# Antibody replacements at a cupin interface

The target is a cupin from Acetobacteraceae: MKIAYLYGNLAKHEPFTIRVMMPAHSVIAPHTHNLDEMLTIISGSLDHYTGPKMNPSEGLHMEAGGFVHLPVNMAHALKAGDSGAVLQVSGVGPFVMVYVDPKDDPQHK

The starting antibody Fv, numbered sequentially along each chain: VH: QVQLVQSGAEVKKPGSSVKVSCKASGYIFRLSTFHWVRQAPGQGLEWMGEIILLLGTTDYNQRFKGRVTITADESTSTAYMELSSLRSEDTAVYYCARQDLEEREYEEIWGQGTLVTVSS VL: DIVMTQTPLSLSVTPGQPASISCRSSQSTDKQFGFTGLHWYLQKPGQSPQLLIYEVSNRASGVPDRFSGSGSGTDFTLKISRVEAEDVGVYYCMQDDWTPTTFGQGTKLEIK

Predicted complex (target, then binder):
Amino acid sequence: MKIAYLYGNLAKHEPFTIRVMMPAHSVIAPHTHNLDEMLTIISGSLDHYTGPKMNPSEGLHMEAGGFVHLPVNMAHALKAGDSGAVLQVSGVGPFVMVYVDPKDDPQHK
Amino acid sequence: QVQLVQSGAEVKKPGSSVKVSCKASGYIFRLSTFHWVRQAPGQGLEWMGEIILLLGTTDYNQRFKGRVTITADESTSTAYMELSSLRSEDTAVYYCARQDLEEREYEEIWGQGTLVTVSS
Amino acid sequence: DIVMTQTPLSLSVTPGQPASISCRSSQSTDKQFGFTGLHWYLQKPGQSPQLLIYEVSNRASGVPDRFSGSGSGTDFTLKISRVEAEDVGVYYCMQDDWTPTTFGQGTKLEIK
């Protein structure tokens, strides 16, 4: 995966915007943020899951122009489609991720 | 100044594992991407994998077939790379590199390298 | 995997003369993501690699303006307008648009 920093300092209590590039079929496991997240699909496609699980029948398909607002502490996950996805994320920092299952966090070793 | 200080040189036997550390100072650790790159004697650079701390994600070069594990510890500002099932062809200098992509400035620094020698 | 092919693999240059290094990718590294992840590194003798050029044409902090990068699609070039003794080392191109990240074979630059 790759991150592009478009605006702001992700460590501070201020507006930020980033883009995340997800390779084809890549997964961001269920996680939460301590902020309201605005997520926009810039290109490609992904399945978006709300809640603590990625039940395959419950994924919402999203394509370029798709948008979701995630309230603070709402769990969600993403699975990129066959051509990958570029998503844009904005909110008011600090930007932090907490995985629902700590085993999904490589920093938890 | 930002620095990456790697753990010291190691001599290992085939079949064992090595864990190289990379201590970062002077930056906000969670806003880092760490890459691990190795260089066999007299040869070029080979990317092993990365950890994107902001996203808590890892990615690996499949040429290592699951022998590589990349982790981080925010409390010590240290990234780790573990290579298991060592072979003689794993003899190389192992580098960590920290990437921070800011809106106006792309910044990347490299550790001093860690020589790992695998011999029977 | 994206193969990065550098030419020449070795270059011997008289001080003050220009140098040019070519890098070709096996697939386009231009991305619909808004950035071309093609970068250039220098590894001086006995040192770690250091970033010279990022995203095709942007000089890293502290890199002299005699270094320039250009290109698009599959073809990229690093130019040194006037080679100096301190430019000795091995130059690598690298792409990070596609996983795995891959380097070119390297180009060794020497002074005549």

All structures and binding effects here are model predictions, and experiments might show something different.

## Heavy-chain loops near target Tyr5, Leu10 and Phe95

Design 1. What does H:L101S, in the heavy chain's CDR-H3, do to predicted affinity?

Result: It is essentially unchanged, so the starting Fv remains the parent sequence. Both leucine and serine rest against target Tyr5, suggesting that this contact does not need a large hydrophobic side chain.

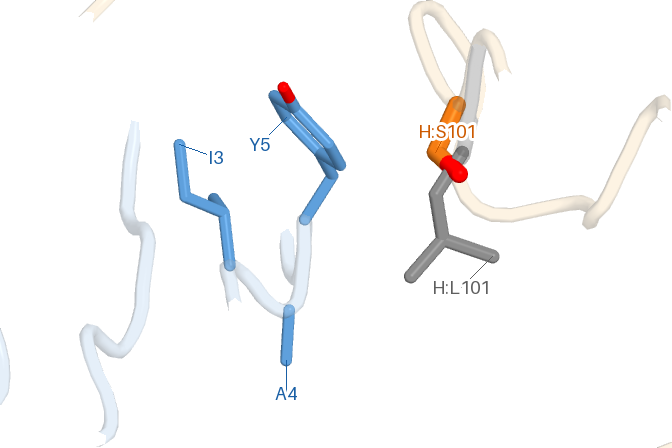
H:L101S beside target Ile3, Ala4 and Tyr5, with the old side chain gray, the new one orange and target residues blue. Only one of the repeated predictions is pictured each time, with dashes for its possible hydrogen bonds; the discussion ignores those that don't recur across predictions.

Design 2. How does H:R30M in CDR-H1 fare?

Result: The calculation has no clear preference, and the parent sequence stays. H:Arg30 hydrogen-bonds to the backbone of target Phe95, whereas methionine lies against target Gln107. That contact and a new hydrogen bond from the light chain's L:Gln32 to target Ser43 may offset the loss.

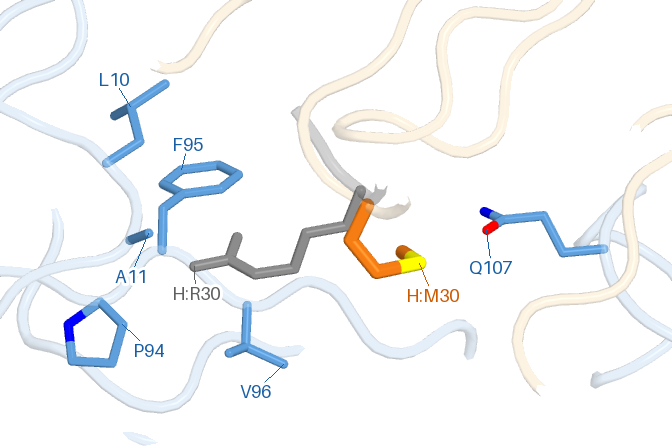
H:R30M with target Leu10, Phe95 and Gln107.

Design 3. What follows from H:E102N in CDR-H3?

Result: Predicted affinity increases, and this becomes the parent sequence. Glutamate only grazes target Tyr5 and Gly8. Asparagine fits against target Asn9 and Leu10, hydrogen-bonding to Asn9 and the Leu10 backbone, so a shorter, neutral amide seems to suit this loop. Elsewhere, H:Ala72 gains a backbone hydrogen bond with target Pro106, and H:Leu101 meets target Ile3.

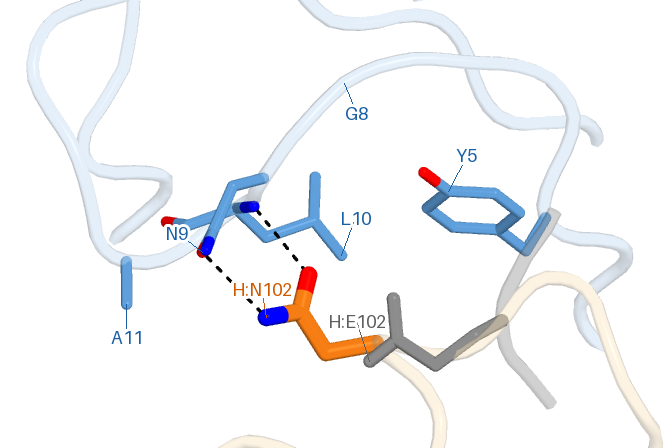
H:E102N with target Tyr5, Gly8, Asn9 and Leu10, the old binder overlaid on the new pose.

Design 4. What happens next door with H:E103L?

Result: The calculation disfavors it, and it is dropped. Neither side chain does more than brush target Tyr5. The cost may be indirect, since H:Arg104 loses its contact with Tyr5 and H:Ala72 its bond to target Pro106.

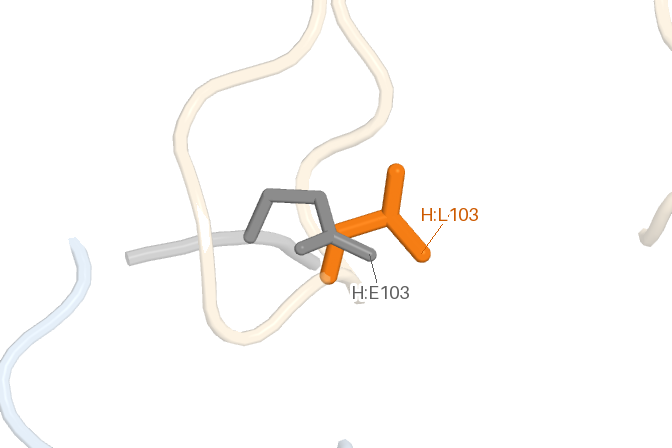
H:E103L, with no target residue near enough to draw.

Design 5. How does the CDR-H3 pair H:D100Y + H:E103T compare with the parent sequence?

Result: The pair is favored by the calculation, and both replacements carry forward. H:Tyr100, like the aspartate before it, has no lasting target contact, and H:Thr103 only skims target Tyr5. L:Gln32 gains a hydrogen bond to target Ser43, but the local contacts do not explain the improvement, and neither replacement can be credited alone.

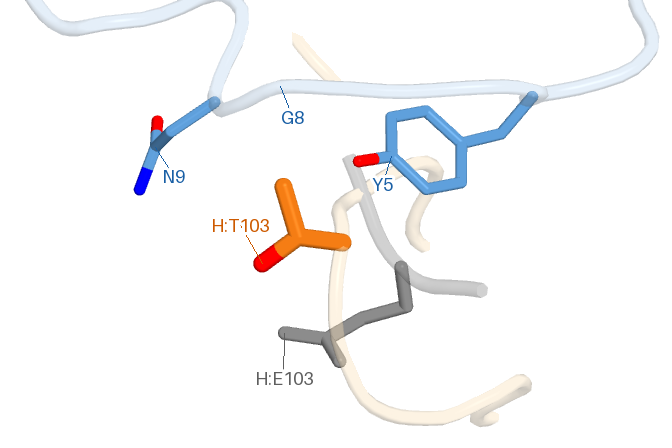
H:E103T with target Tyr5, Gly8 and Asn9.

## CDR-H2 and CDR-H3 near target Tyr99 and Tyr5

Design 6. What is the effect of H:G56M + H:T103M?

Result: Predicted affinity decreases sharply, and neither is kept. H:Met56 retains glycine's backbone hydrogen bond to target Tyr99 and adds packing against Met97, Tyr99, Pro106 and Gln107. H:Met103 reaches target Leu6. However, H:Leu31, H:Leu53 and H:Thr57 lose their packing with target Leu10, Gln107 and Met1, respectively. The added bulk may unsettle existing contacts, though either replacement could be responsible.

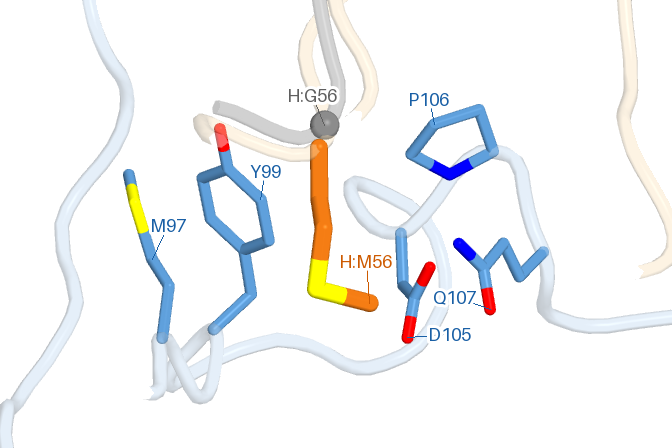
H:G56M with target Met97, Tyr99, Pro106 and Gln107.

## CDR-L1 and the target's strands

Design 7. What does adding a hydroxyl through L:F33Y do?

Result: Predicted affinity decreases, so phenylalanine stays. L:Phe33 lies across target Lys2, Ile3, Ala4, Arg19, Val20, Met21 and Val86. Tyrosine keeps only Val86, and L:Gln32 loses its bond to target Ser43. This largely nonpolar patch probably accommodates the hydroxyl poorly.

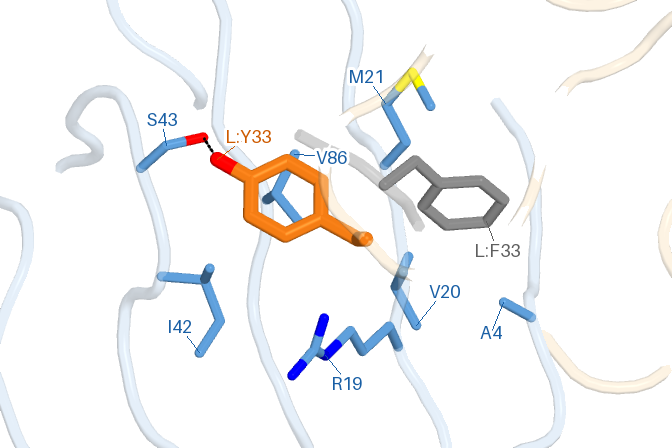
L:F33Y with target Ala4, Arg19, Val20, Met21 and Val86.

## CDR-H1

Design 8. How does the calculation judge H:R30S?

Result: It is disfavored and set aside. In this parent sequence, arginine hydrogen-bonds to the backbones of target Leu10 and Phe95, while serine makes no persistent contact. Since methionine is tolerated in design 2, reach may matter more than charge.

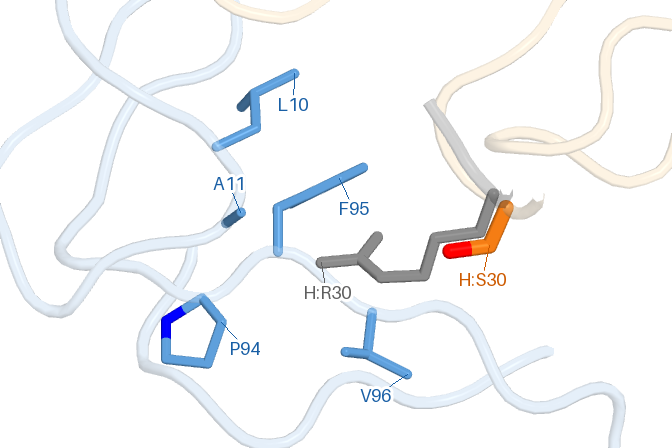
H:R30S with target Leu10, Ala11 and Phe95.

Design 9. What comes of H:F34I?

Result: Predicted affinity increases, and H:Ile34 joins the parent sequence. Neither residue has a stable contact with the target, so the effect is presumably indirect, perhaps through how the loops are supported. H:Asp59 gains a hydrogen bond to the backbone of target Met1, and H:Asn102 gains packing against target Leu10. Hydrogen bonds from H:Arg30, H:Gly56 and L:Gln32 to target Leu10, Tyr99 and Ser43, respectively, are lost, so the contacts offer no simple explanation.

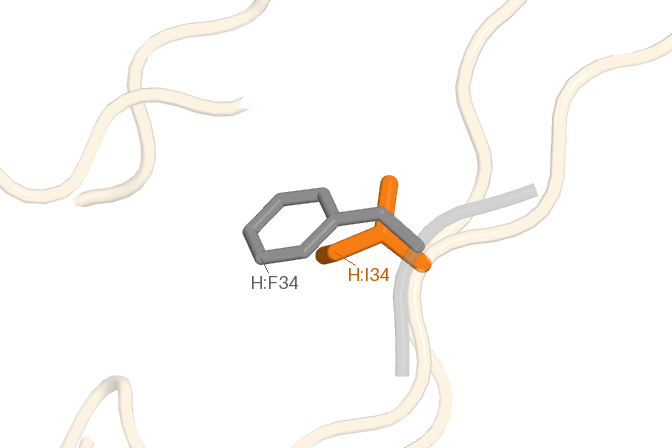
H:F34I, with no target residue within drawing range.

## CDR-L1 and the heavy-chain loops

Design 10. What happens with the larger side chains of H:L55F + L:F33W?

Result: The calculation strongly disfavors the pair, and it is dropped. H:Phe55 keeps leucine's contacts with target Ile3, Phe95 and Met97 and adds Met1, Ile18, Val20 and Ile28. L:Trp33 holds target Ala4, Met21 and Val86 but loses Lys2, Val20 and Arg19, including a backbone hydrogen bond to Arg19. H:Ala72 also loses its bonds to target Pro106 and His108. One or both rings may be too large for the binder to sit as before.

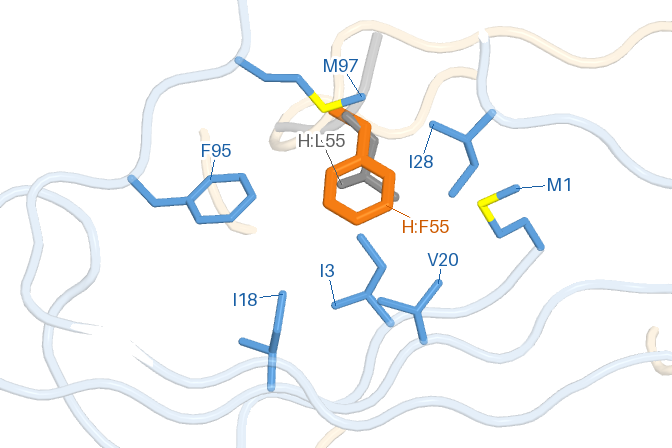
H:L55F with target Ile3, Ile18, Val20, Ile28, Phe95 and Met97.

Design 11. How does H:T103G + L:F33Y fare?

Result: Predicted affinity decreases, and the parent sequence stands. H:Gly103 forms a backbone-to-backbone hydrogen bond with target Tyr5, which threonine hardly reaches, but L:Tyr33 retains only target Met21 and Val86. The binder shifts, separating H:Thr57 and H:Asp59 from target Met1 and breaking the bond between H:Ala72 and target Pro106.

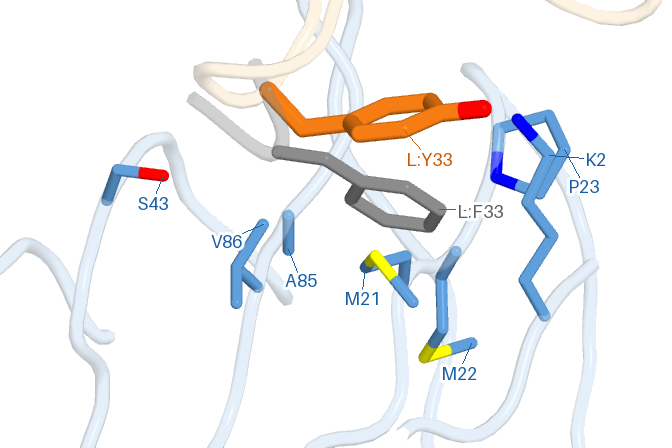
L:F33Y with target Lys2, Met21 and Val86, the old binder overlaid on the new pose.

Design 12. What does L:F33Y do alone, now that the parent sequence carries H:Ile34?

Result: Predicted affinity falls steeply, and tyrosine is again discarded. Phenylalanine's broad contact with the strands shrinks to target Gly84 and Val86, and framework residues H:Ala72, H:Asp73 and H:Glu74 let go of target His108. The milder loss in design 11 suggests that H:Gly103 partly cushions this replacement.

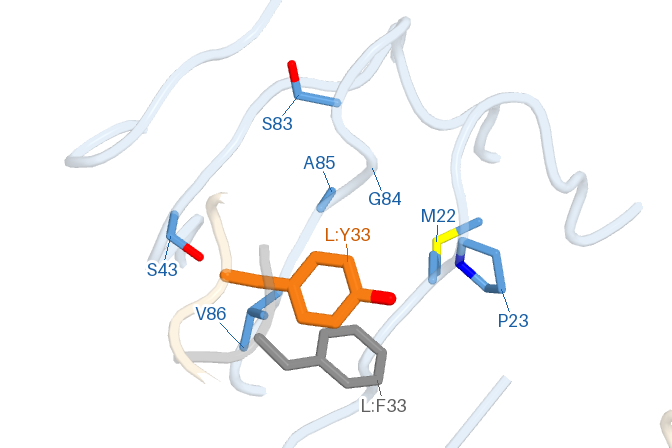
L:F33Y with target Pro23, Gly84 and Val86, the old binder superimposed on the new pose.

Design 13. What is the outcome of H:R30S + H:N102V?

Result: The pair is strongly disfavored by the calculation and is not kept. Serine gives up the hydrogen bond to the backbone of target Phe95. Valine, whose side chain cannot hydrogen-bond, trades asparagine's hold on target Asn9 and Leu10 for a glancing contact with Asn9. Framework contacts with target His108 also thin out. Both replacements plausibly contribute, given designs 3 and 8.

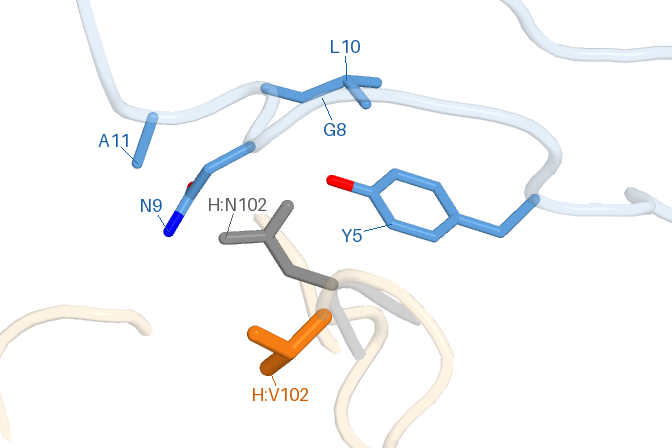
H:N102V with target Gly8, Asn9 and Leu10.

Design 14. How does CDR-H2 respond to H:L53F + H:T57A?

Result: Predicted affinity decreases greatly, so neither carries forward. H:Phe53 still touches target Gln107 but lacks leucine's backbone hydrogen bond to it. H:Ala57 scarcely reaches target Met1, where threonine packs. H:Gly56 regains its bond to target Tyr99, yet H:Ala72 through H:Glu74 lose target His108. The loop seems sensitive to side-chain size, though the two effects cannot be separated.

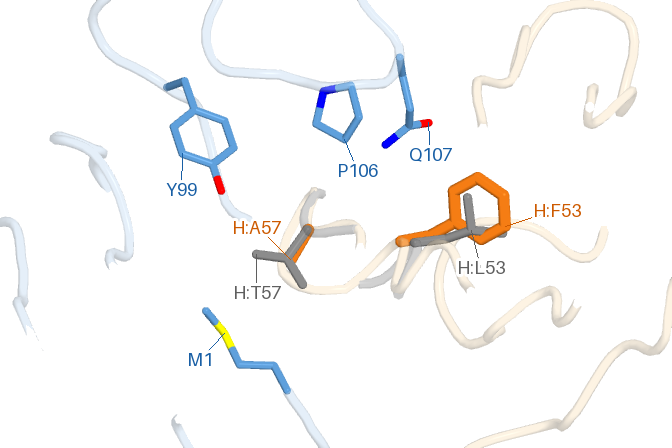
H:L53F + H:T57A with target Met1, Tyr99, Pro106 and Gln107.

Design 15. What does combining H:R30S + L:F33Y give?

Result: The calculation strongly disfavors it, leaving the parent sequence in place. H:Ser30 loses the bond to target Phe95, and L:Tyr33 touches only target Met21, Gly84 and Val86. The binder moves, and new contacts, such as H:Glu50 with the backbone of target Met1, apparently fail to compensate. This agrees with each replacement being disfavored alone.

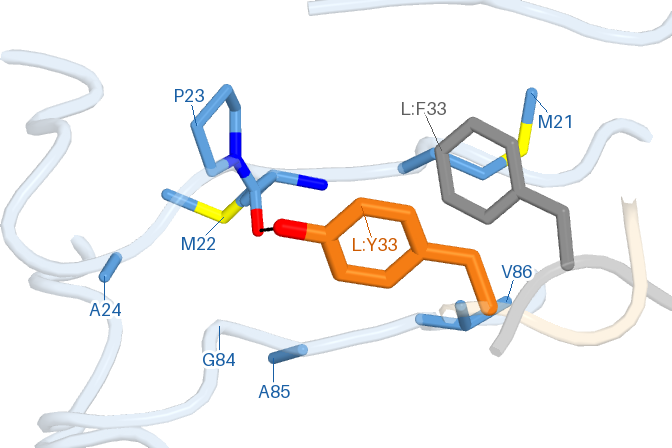
L:F33Y with target Met21, Gly84 and Val86, the old binder laid over the new pose.

## The whole interface

Design 9 is the best overall, with predicted affinity far above that of the starting Fv and a confidently modelled interface. It carries H:F34I + H:D100Y + H:E102N + H:E103T.

Its sequence is: VH: QVQLVQSGAEVKKPGSSVKVSCKASGYIFRLSTIHWVRQAPGQGLEWMGEIILLLGTTDYNQRFKGRVTITADESTSTAYMELSSLRSEDTAVYYCARQYLNTREYEEIWGQGTLVTVSS VL: DIVMTQTPLSLSVTPGQPASISCRSSQSTDKQFGFTGLHWYLQKPGQSPQLLIYEVSNRASGVPDRFSGSGSGTDFTLKISRVEAEDVGVYYCMQDDWTPTTFGQGTKLEIK

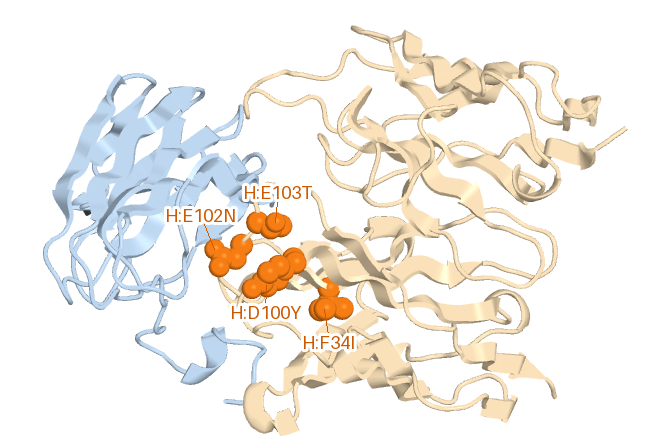
The final complex, with the target pale blue, the binder pale orange and side chains that differ from the start as orange spheres.

The predictions favor L:Phe33 on the target's strand patch around Ala4, Met21 and Val86, and a short amide, H:Asn102, against target Asn9 and Leu10. They favor a long side chain such as H:Arg30 near target Phe95. Away from close contact, they prefer H:Ile34 and the pair H:Tyr100 and H:Thr103.

In the favored model, hydrophobic H:Ile52, H:Leu54 and H:Leu55 cover the patch formed by target Ile3, Phe95 and Met97. H:Thr57 and H:Asp59 hold target Met1, while H:Leu53 and H:Ala72 through H:Glu74 engage target Pro106 through His108, largely through backbone hydrogen bonds. L:Asp96 and L:Asp97 form salt bridges with target Lys2, although no replacement tests them.

The predictions argue against L:Tyr33, H:Ser30 and H:Leu103 individually. Enlarging H:Leu53, H:Leu55 or H:Gly56, trimming H:Thr57, and introducing H:Val102, H:Met103 or L:Trp33 are disfavored only on the evidence of paired replacements. Extra local packing is not favored when it comes with lost contacts around the target's two termini.